# Side-chain substitutions in a minibinder against a putative pterin-4-alpha-carbinolamine dehydratase

The target was a putative pterin-4-alpha-carbinolamine dehydratase from Actinomycetota.

Target sequence: MADLLNPDALHHSLHELDGWNGTTEQLSKTYEFPDFAAAIAFVDRVAEHAEAMDHHPDIHVRWNKVTLEIASHAAGGVTQECVELARRADAALQRGSADLRDR

The binder was a 94-residue minibinder.

Starting sequence: MSERAARESFTFVAASDSRSPYAVLRRLAELAEEVAADGPFSISLVRDDDTDAQILTVTREGDGSEEGKERARREIAILRRRFRRWFRLFRRRS

Computed backbone of the complex, before any changes:
């Protein structure tokens, strides 16, 4: 049973995340890449995490920019699972994402 | 003409079953790049919580000019036609 983060817990989580914006209703971040190919490769890596967690972000692609919006619509806002997906998305930027395959 | 943004779009509803909406998103984005290399398209993948359907929306924003509106309309029509042709074949292979 996923619990909504209260504002203090959300603030703490946002402090640990790099460049995410959020309210108790939704997390969002826009990534910018050198080109379209890099942006799409990133989306593919995020998709692997979304499938693994069965938790799917809204994804917006515009050129070399990707915006992710994460919430739990079933819970009505941001949960710890949303924060975990955000963390995995940031990790997907890194080269050497082989650690993700071991899970 | 400048009062409303010249914006053209289409929406495609993917089934909630085993098809990969991310593969469809990737191909749609690739086709969009081929139609307009400077990337005037925005492509959104949103999951409908009630039905589990994956909703893809493609938007081509104009610049408010009549010329830009015509270009947006043409580009969106080309993209939609190419995507539907590809998707028909994609479905058969699965």
């Amino acid at each position: 049973m996923a619990d909504l983060l209260n504002p203090d817990a959300l603030h703490h989580s946002l402090h640990e995340l790099d460049g995410w914006n959020g309210t108790t209703e939704q997390l969002s971040k826009t990534y910018e890449f050198p080109d379209f190919a890099a942006a799409i490769a990133f989306v593919d890596r995020v998709a692997e995490h979304a499938e693994a967690m069965d938790h799917h972000p809204d994804i917006h692609v515009r050129w070399n920019k990707v915006t992710l919006e994460i919430a739990s619509h079933a819970a009505g806002g941001v949960t710890q699972e949303c924060v975990e997906l955000a963390r995995r998305a940031d990790a997907a930027l890194q080269r050497g994402s082989a650690d993700l395959r071991d899970r | 003409m400048s009062e409303r943004a010249a914006r053209e779009s289409f929406t495609f509803v993917a089934a909630s079953d085993s098809r990969s909406p991310y593969a469809v998103l990737r191909r749609l984005a690739e086709l969009a790049e081929e139609v307009a290399a400077d990337g005037p398209f925005s492509i959104s993948l949103v999951r409908d919580d009630d039905t589990d359907a994956q909703i893809l929306t493609v938007t081509r924003e104009g610049d408010g000019s009549e010329e830009g509106k015509e270009r947006a309309r043409r580009e969106i029509a080309i993209l939609r036609r190419r995507f539907r042709r590809w998707f028909r074949l994609f479905r058969r292979r699965s």

The site on the target comprised a helical face running from F36 to E51, a strand from D58 to R62, and the loop residues H56, P57, W63 and H73. At the start, the binder's first helix lay against the helical face, and its second strand paired with the target's strand through backbone hydrogen bonds.

All structures and effects on binding described here were computed, not measured. Each design was made from the best one so far, called the parent, and compared with it.

## 1. L45F

Status of L45F: predicted affinity fell below the parent's. Binder L45, on the second strand, made a backbone hydrogen bond with target I59. Phenylalanine kept that bond and added packing against I59, but binder S44 stopped packing on target H60. The bulky ring may have disturbed the fit of the paired strands. The substitution was dropped.

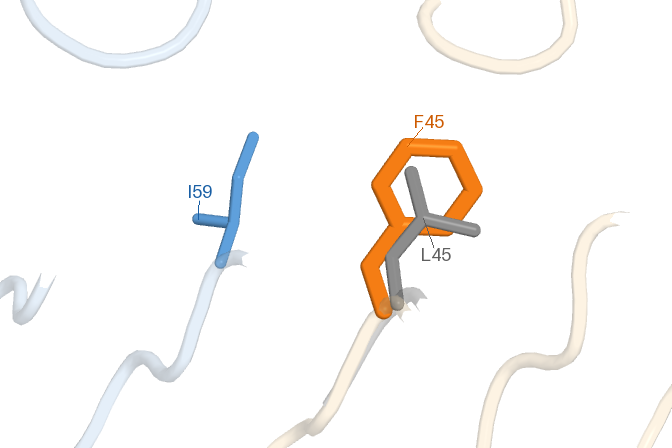
L45F beside target I59, with the old side chain in gray, the new one in orange and the target in blue. Only one of the repeated predictions is pictured each time, with dashes for its possible hydrogen bonds; the discussion ignores those that don't recur across predictions.

## 2. Y22F

The Y22F variant was predicted to bind less strongly than the parent. On the first helix, binder Y22 packed against target A47, E51 and I59 and hydrogen-bonded to H56. Phenylalanine kept the packing and extended it to A50 and H56, but had no hydroxyl to make the bond. That polar link was probably worth more than the added nonpolar contact, and tyrosine stayed.

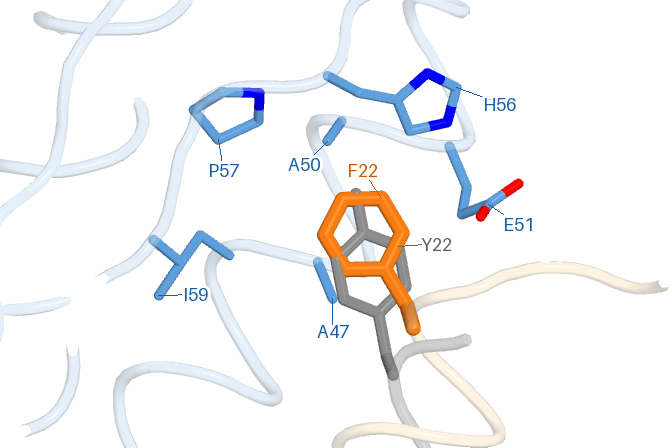
Y22F among target A47, A50, E51, H56, P57 and I59.

## 3. E30P

With E30P, the binder was expected to hold the target less tightly. Binder E30 only grazed target F36, and proline made no lasting contact, so little changed directly at the interface. Proline lacks the amide hydrogen needed within a helix, and it may have distorted the first helix, which carried several contacting side chains. The parent was kept.

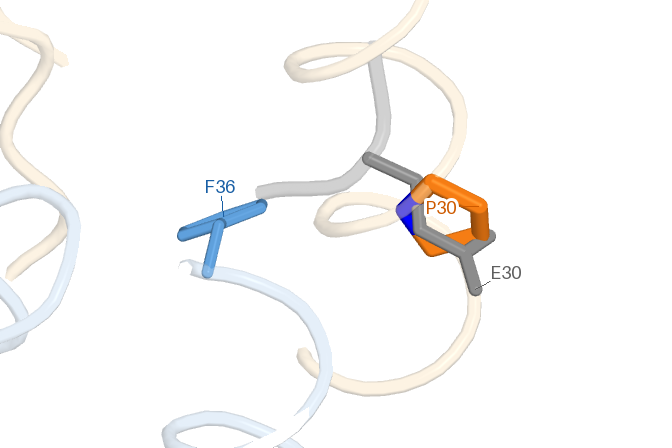
E30P near target F36.

## 4. L25M and R47F

Computed binding strength for L25M with R47F was about level with the parent's. On the first helix, binder L25 had only brushed target V43 and I59, whereas methionine packed against I59. On the second strand, phenylalanine preserved the packing of binder R47 on target H56 and gained a backbone hydrogen bond to D58. Binder D49, however, lost its hydrogen bond to target H73. These changes may have cancelled out, or each may have mattered little. Neither substitution was kept.

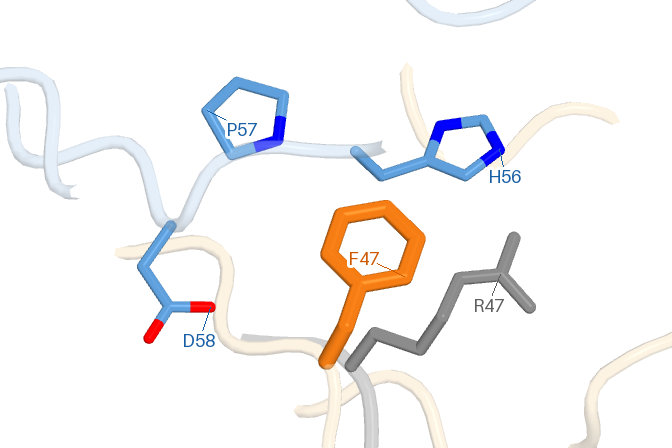
R47F with target H56, P57 and D58.

## 5. G39T

Variant G39T showed essentially no change in predicted affinity. Binder position 39 lay in a loop, in marginal contact with target W63 as either glycine or threonine. The loop apparently tolerated a branched side chain but found no use for it, and glycine remained.

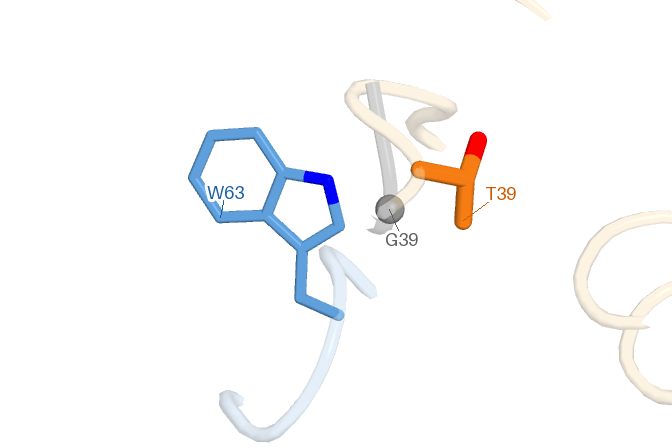
G39T near target W63.

## 6. I43A and D49L

Status of I43A with D49L: modelled affinity was diminished. Alanine at binder position 43 preserved the strand's backbone hydrogen bond with target V61. In a binder loop, leucine at 49 still lay against target H73 but could not make the aspartate's hydrogen bond.

Elsewhere, binder R26 stopped packing on target D44, binder S44 lost its hydrogen bond to target H60, and binder E61 lost its salt bridge with target R62. Such scattered losses suggested a shift in the fit, perhaps because alanine supported the strand poorly. The two substitutions could not be separated, and both were dropped.

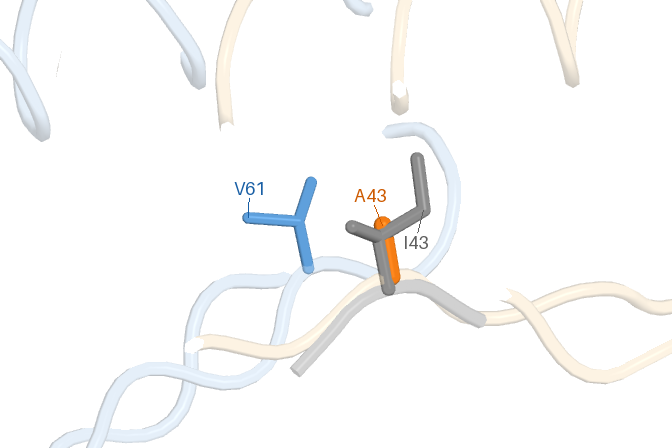
I43A beside target V61.

## 7. E61A

The E61A variant seemed, by prediction, to bind about as strongly as the parent. Binder E61, on the third strand, had formed a salt bridge with target R62, and alanine made no stable contact. Surface ion pairs often contribute little because water competes for both charges, which could explain why this one was dispensable. The parent was unchanged.

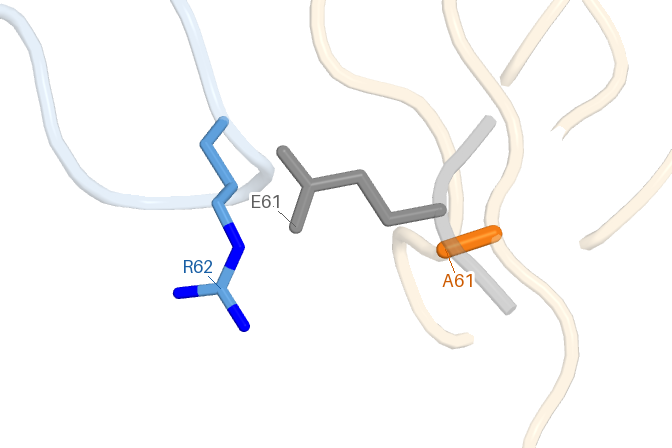
E61A near target R62.

## 8. E33S

Given E33S, the binder was expected to bind about as well as before. On the first helix, binder E33 rested against target F36, and the shorter serine did too, although binder R26 lost its packing on target D44. Glutamate's charge and length seemed to offer little beside this aromatic ring. Serine was not adopted.

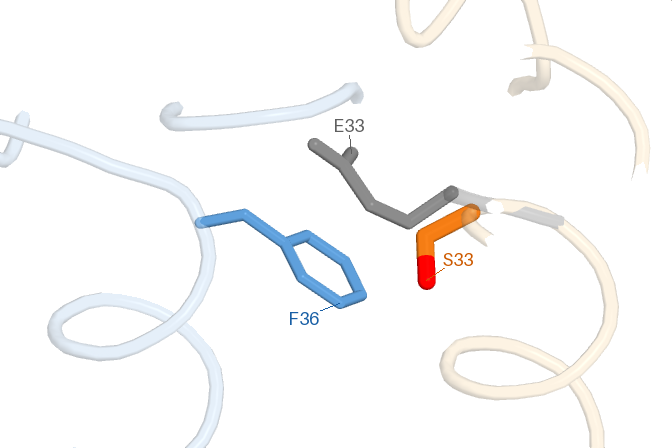
E33S beside target F36.

## 9. E33H

Predicted binding strength for E33H was higher than for the parent. Histidine packed against target F36, as glutamate and serine had, while binder A29 lost contact with target I40. No new partner explained the gain, so the nature of the contact may have mattered: a flat imidazole can stack or meet a phenyl ring edge-on, and is easier to shield from water than a carboxylate. This design became the parent.

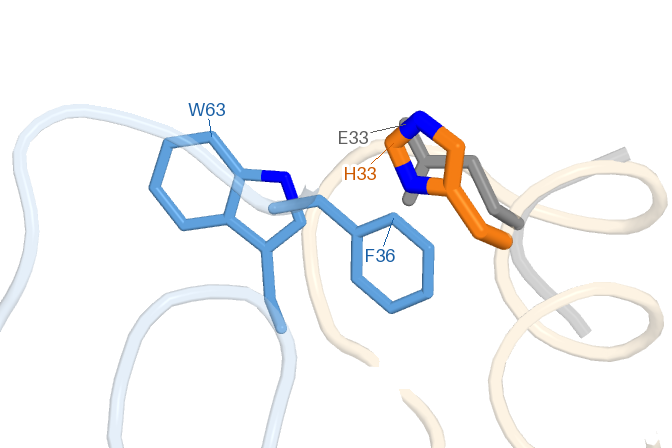
E33H with target F36 and W63.

## 10. L25F

Variant L25F gave no clear change in computed affinity. In the new parent, binder L25 packed on target I59, and phenylalanine reached V43 and V61 as well. This hydrophobic patch had room for a ring, but the wider contact brought no evident benefit. Together with the earlier methionine, this suggested latitude in nonpolar size here. Leucine was retained.

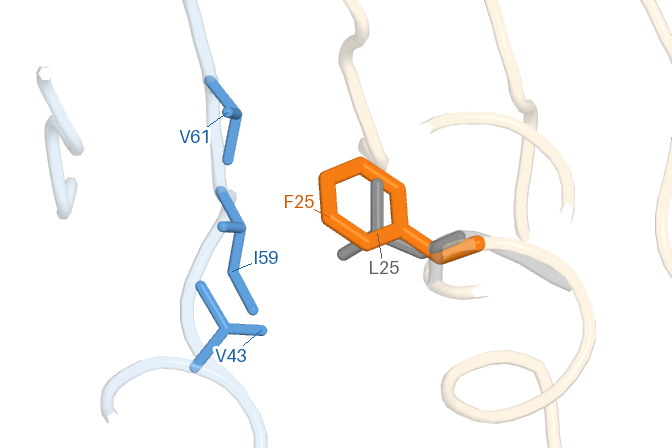
L25F against target V43, I59 and V61.

## 11. L45K and R47H

Status of L45K with R47H: predicted affinity improved over the parent. Lysine at binder position 45 kept the backbone pairing with target I59, packed against that residue, and added a hydrogen bond to the backbone of target P57. Histidine at 47 kept the backbone hydrogen bond to target D58 that arginine made in this parent, and added packing on target H73. Binder S44 lost its hydrogen bond to target H60.

Lysine plausibly suited the strand edge because its flexible carbon chain could lie along I59 while its amine reached a backbone carbonyl. Phenylalanine had supplied packing there with no such polar tip. Neither substitution was tested alone, so the gain belonged to the pair, and both were carried forward.

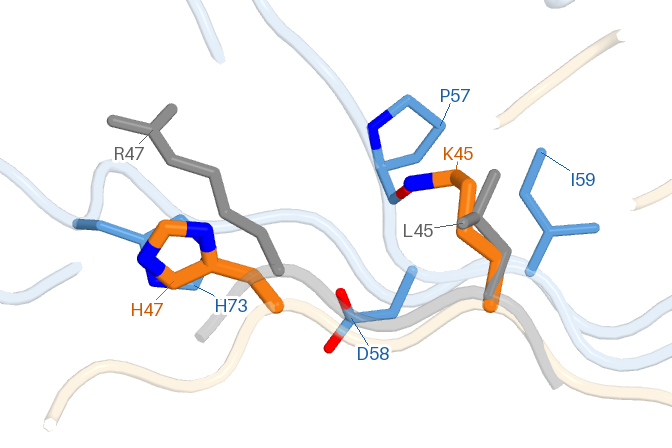
L45K and R47H with target P57, D58, I59 and H73.

## 12. S2P and H47Q

The variant combining S2P and H47Q was predicted to bind about as strongly as the parent. Binder position 2, near the amino terminus, stayed clear of the target as either residue. Glutamine at binder position 47 reproduced both histidine contacts, the backbone bond to target D58 and the packing on H73, so an imidazole did not appear essential there. Neither substitution was adopted.

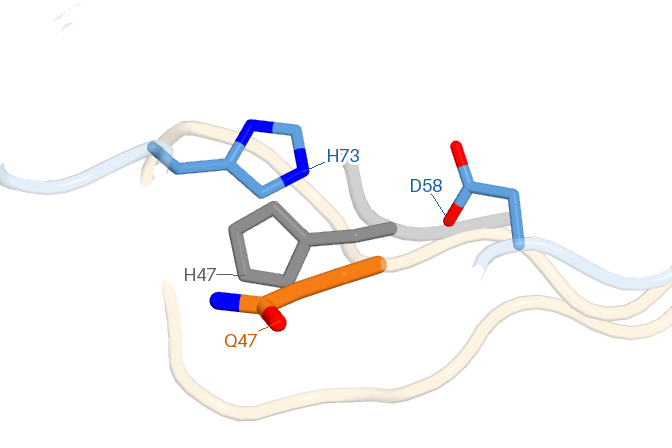
H47Q with target D58 and H73.

## 13. D49H

Edited by D49H, the binder was expected to keep about the same affinity. Histidine preserved the hydrogen bond from this binder loop to target H73 and also packed against it, while binder H47 lost its own packing there. One binder histidine seemed simply to take over the other's contact. Aspartate stayed.

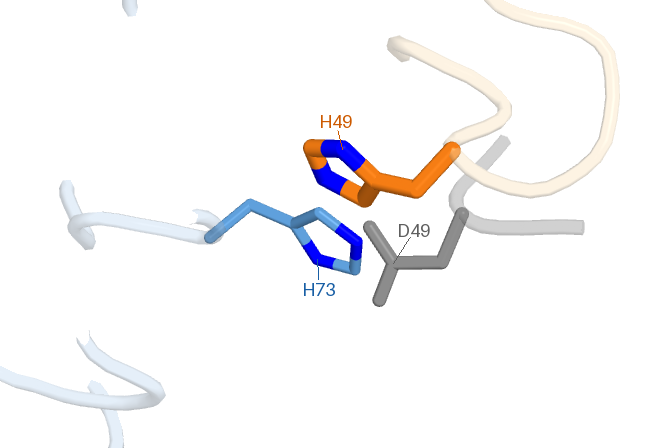
D49H beside target H73.

## 14. A29R and E30N

Modelled binding strength for A29R with E30N was far lower than for the parent. On the first helix, binder A29 sat against target F36. Arginine contacted F36, I40 and V61 and hydrogen-bonded to the backbone of target W63. Asparagine at binder position 30 lost the glutamate's faint contact with F36.

Despite its extra contacts, arginine placed a large, charged group among hydrophobic residues, probably at a cost in crowding and lost hydration. Asparagine, a poor helix former, could also have contributed. Both were discarded.

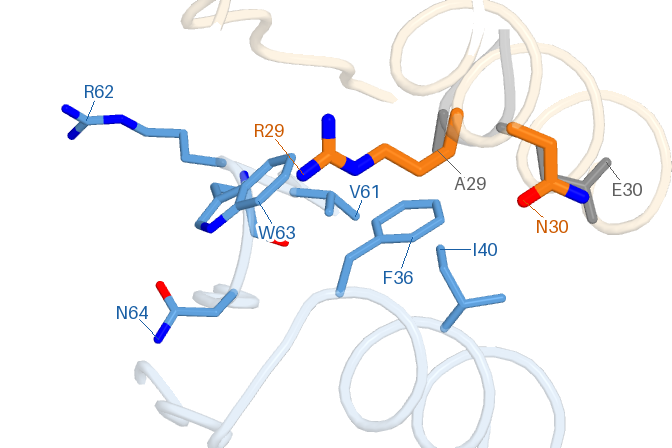
A29R and E30N near target F36, I40, V61, R62, W63 and N64.

## 15. R19K

Variant R19K left predicted affinity about where it was. Neither arginine nor lysine at this position on the binder's first helix made persistent contact with the target. The swap conserved the positive charge and had no interaction to disturb. The parent was kept.

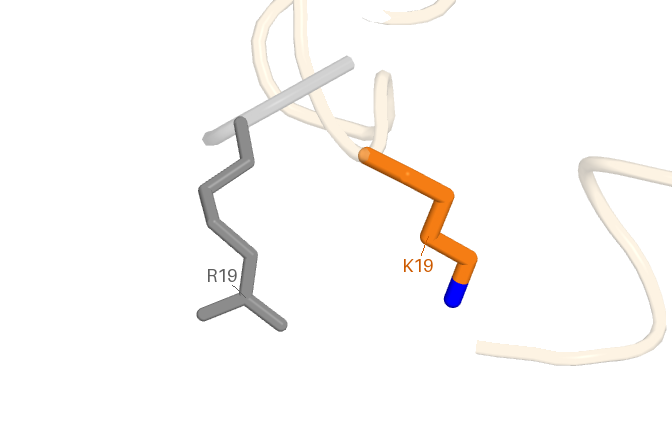
R19K, with the old binder laid onto the new pose and no target residue near enough to draw.

## 16. A29R and K45R

Status of A29R with K45R: computed affinity fell far below the parent's. In the parent, binder A29 had packed on target F36, and binder K45 had engaged target P57 and I59. The variant could not be placed reliably on the target, so its contacts could not be interpreted. A29R had now appeared in two large losses, which pointed to it as the likely cause, although it was never tested alone and K45R could not be cleared. Neither was kept.

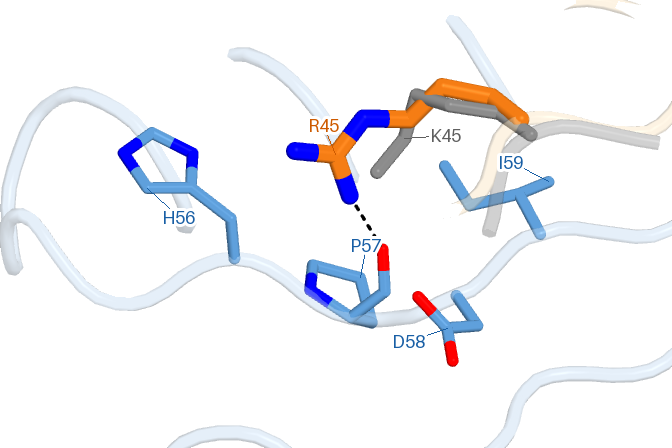
K45R near target H56, P57, D58 and I59.

## 17. H33G

The H33G variant was predicted to bind less strongly than the parent. Glycine left only a trace of the histidine's contact with target F36. Along the same helix, binder L25 stopped packing on target I59, and binder R26 on target I40. Binder F41 gained a backbone hydrogen bond with target W63, and binder S42 gained packing on target R62, but these evidently did not compensate. Removing the ring, together with glycine's tendency to loosen helices, probably weakened the helical side of the interface. Histidine stayed.

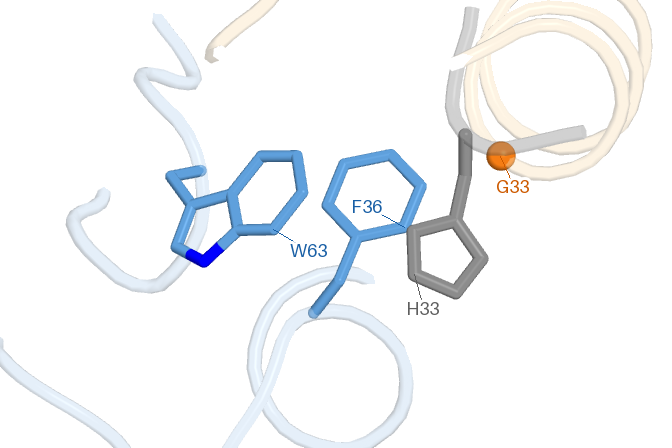
H33G with target F36 and W63.

## The best design and what the target favored

The best design overall was design 11, carrying E33H, L45K and R47H. Its predicted binding was far better than that of the starting binder, and its interface was modelled with confidence.

Final sequence: MSERAARESFTFVAASDSRSPYAVLRRLAELAHEVAADGPFSISKVHDDDTDAQILTVTREGDGSEEGKERARREIAILRRRFRRWFRLFRRRS

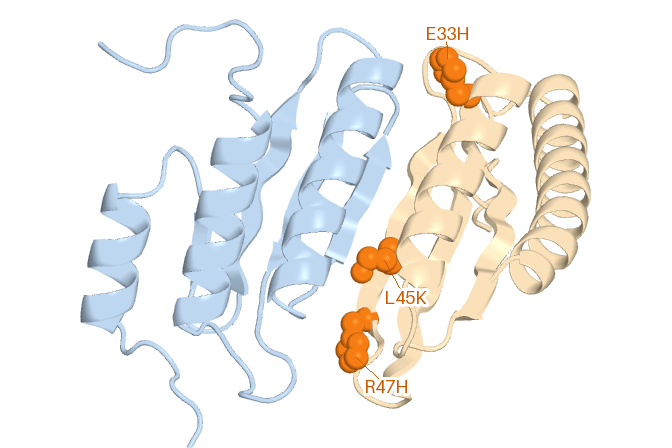
The final complex, with the target in pale blue, the binder in pale orange and the side chains that differ from the start as orange spheres.

On the binder's first helix, the predictions favored tyrosine at 22, with its hydrogen bond to target H56, and a small alanine at 29 and a histidine ring at 33 against target F36. Position 25 accepted several nonpolar side chains near target I59. Binder R26 kept its salt bridge with target D44, though it was never varied.

On the second strand, they favored backbone pairing from binder positions 43, 45 and 47 to target V61, I59 and D58. The preferred combination placed lysine at 45, reaching the target P57 backbone, with histidine or glutamine at 47 against target H73. Aspartate or histidine served at binder position 49, whereas substitutions at binder positions 2, 19, 39 and 61 made little difference.

The predictions disfavored proline at 30 or glycine at 33 in the helix, phenylalanine at 22 or 45, the I43A and D49L pair, and above all designs with arginine at 29. Added contact alone was a poor guide to predicted affinity; side chains also appeared to need the size and polarity that suited their patch of the target.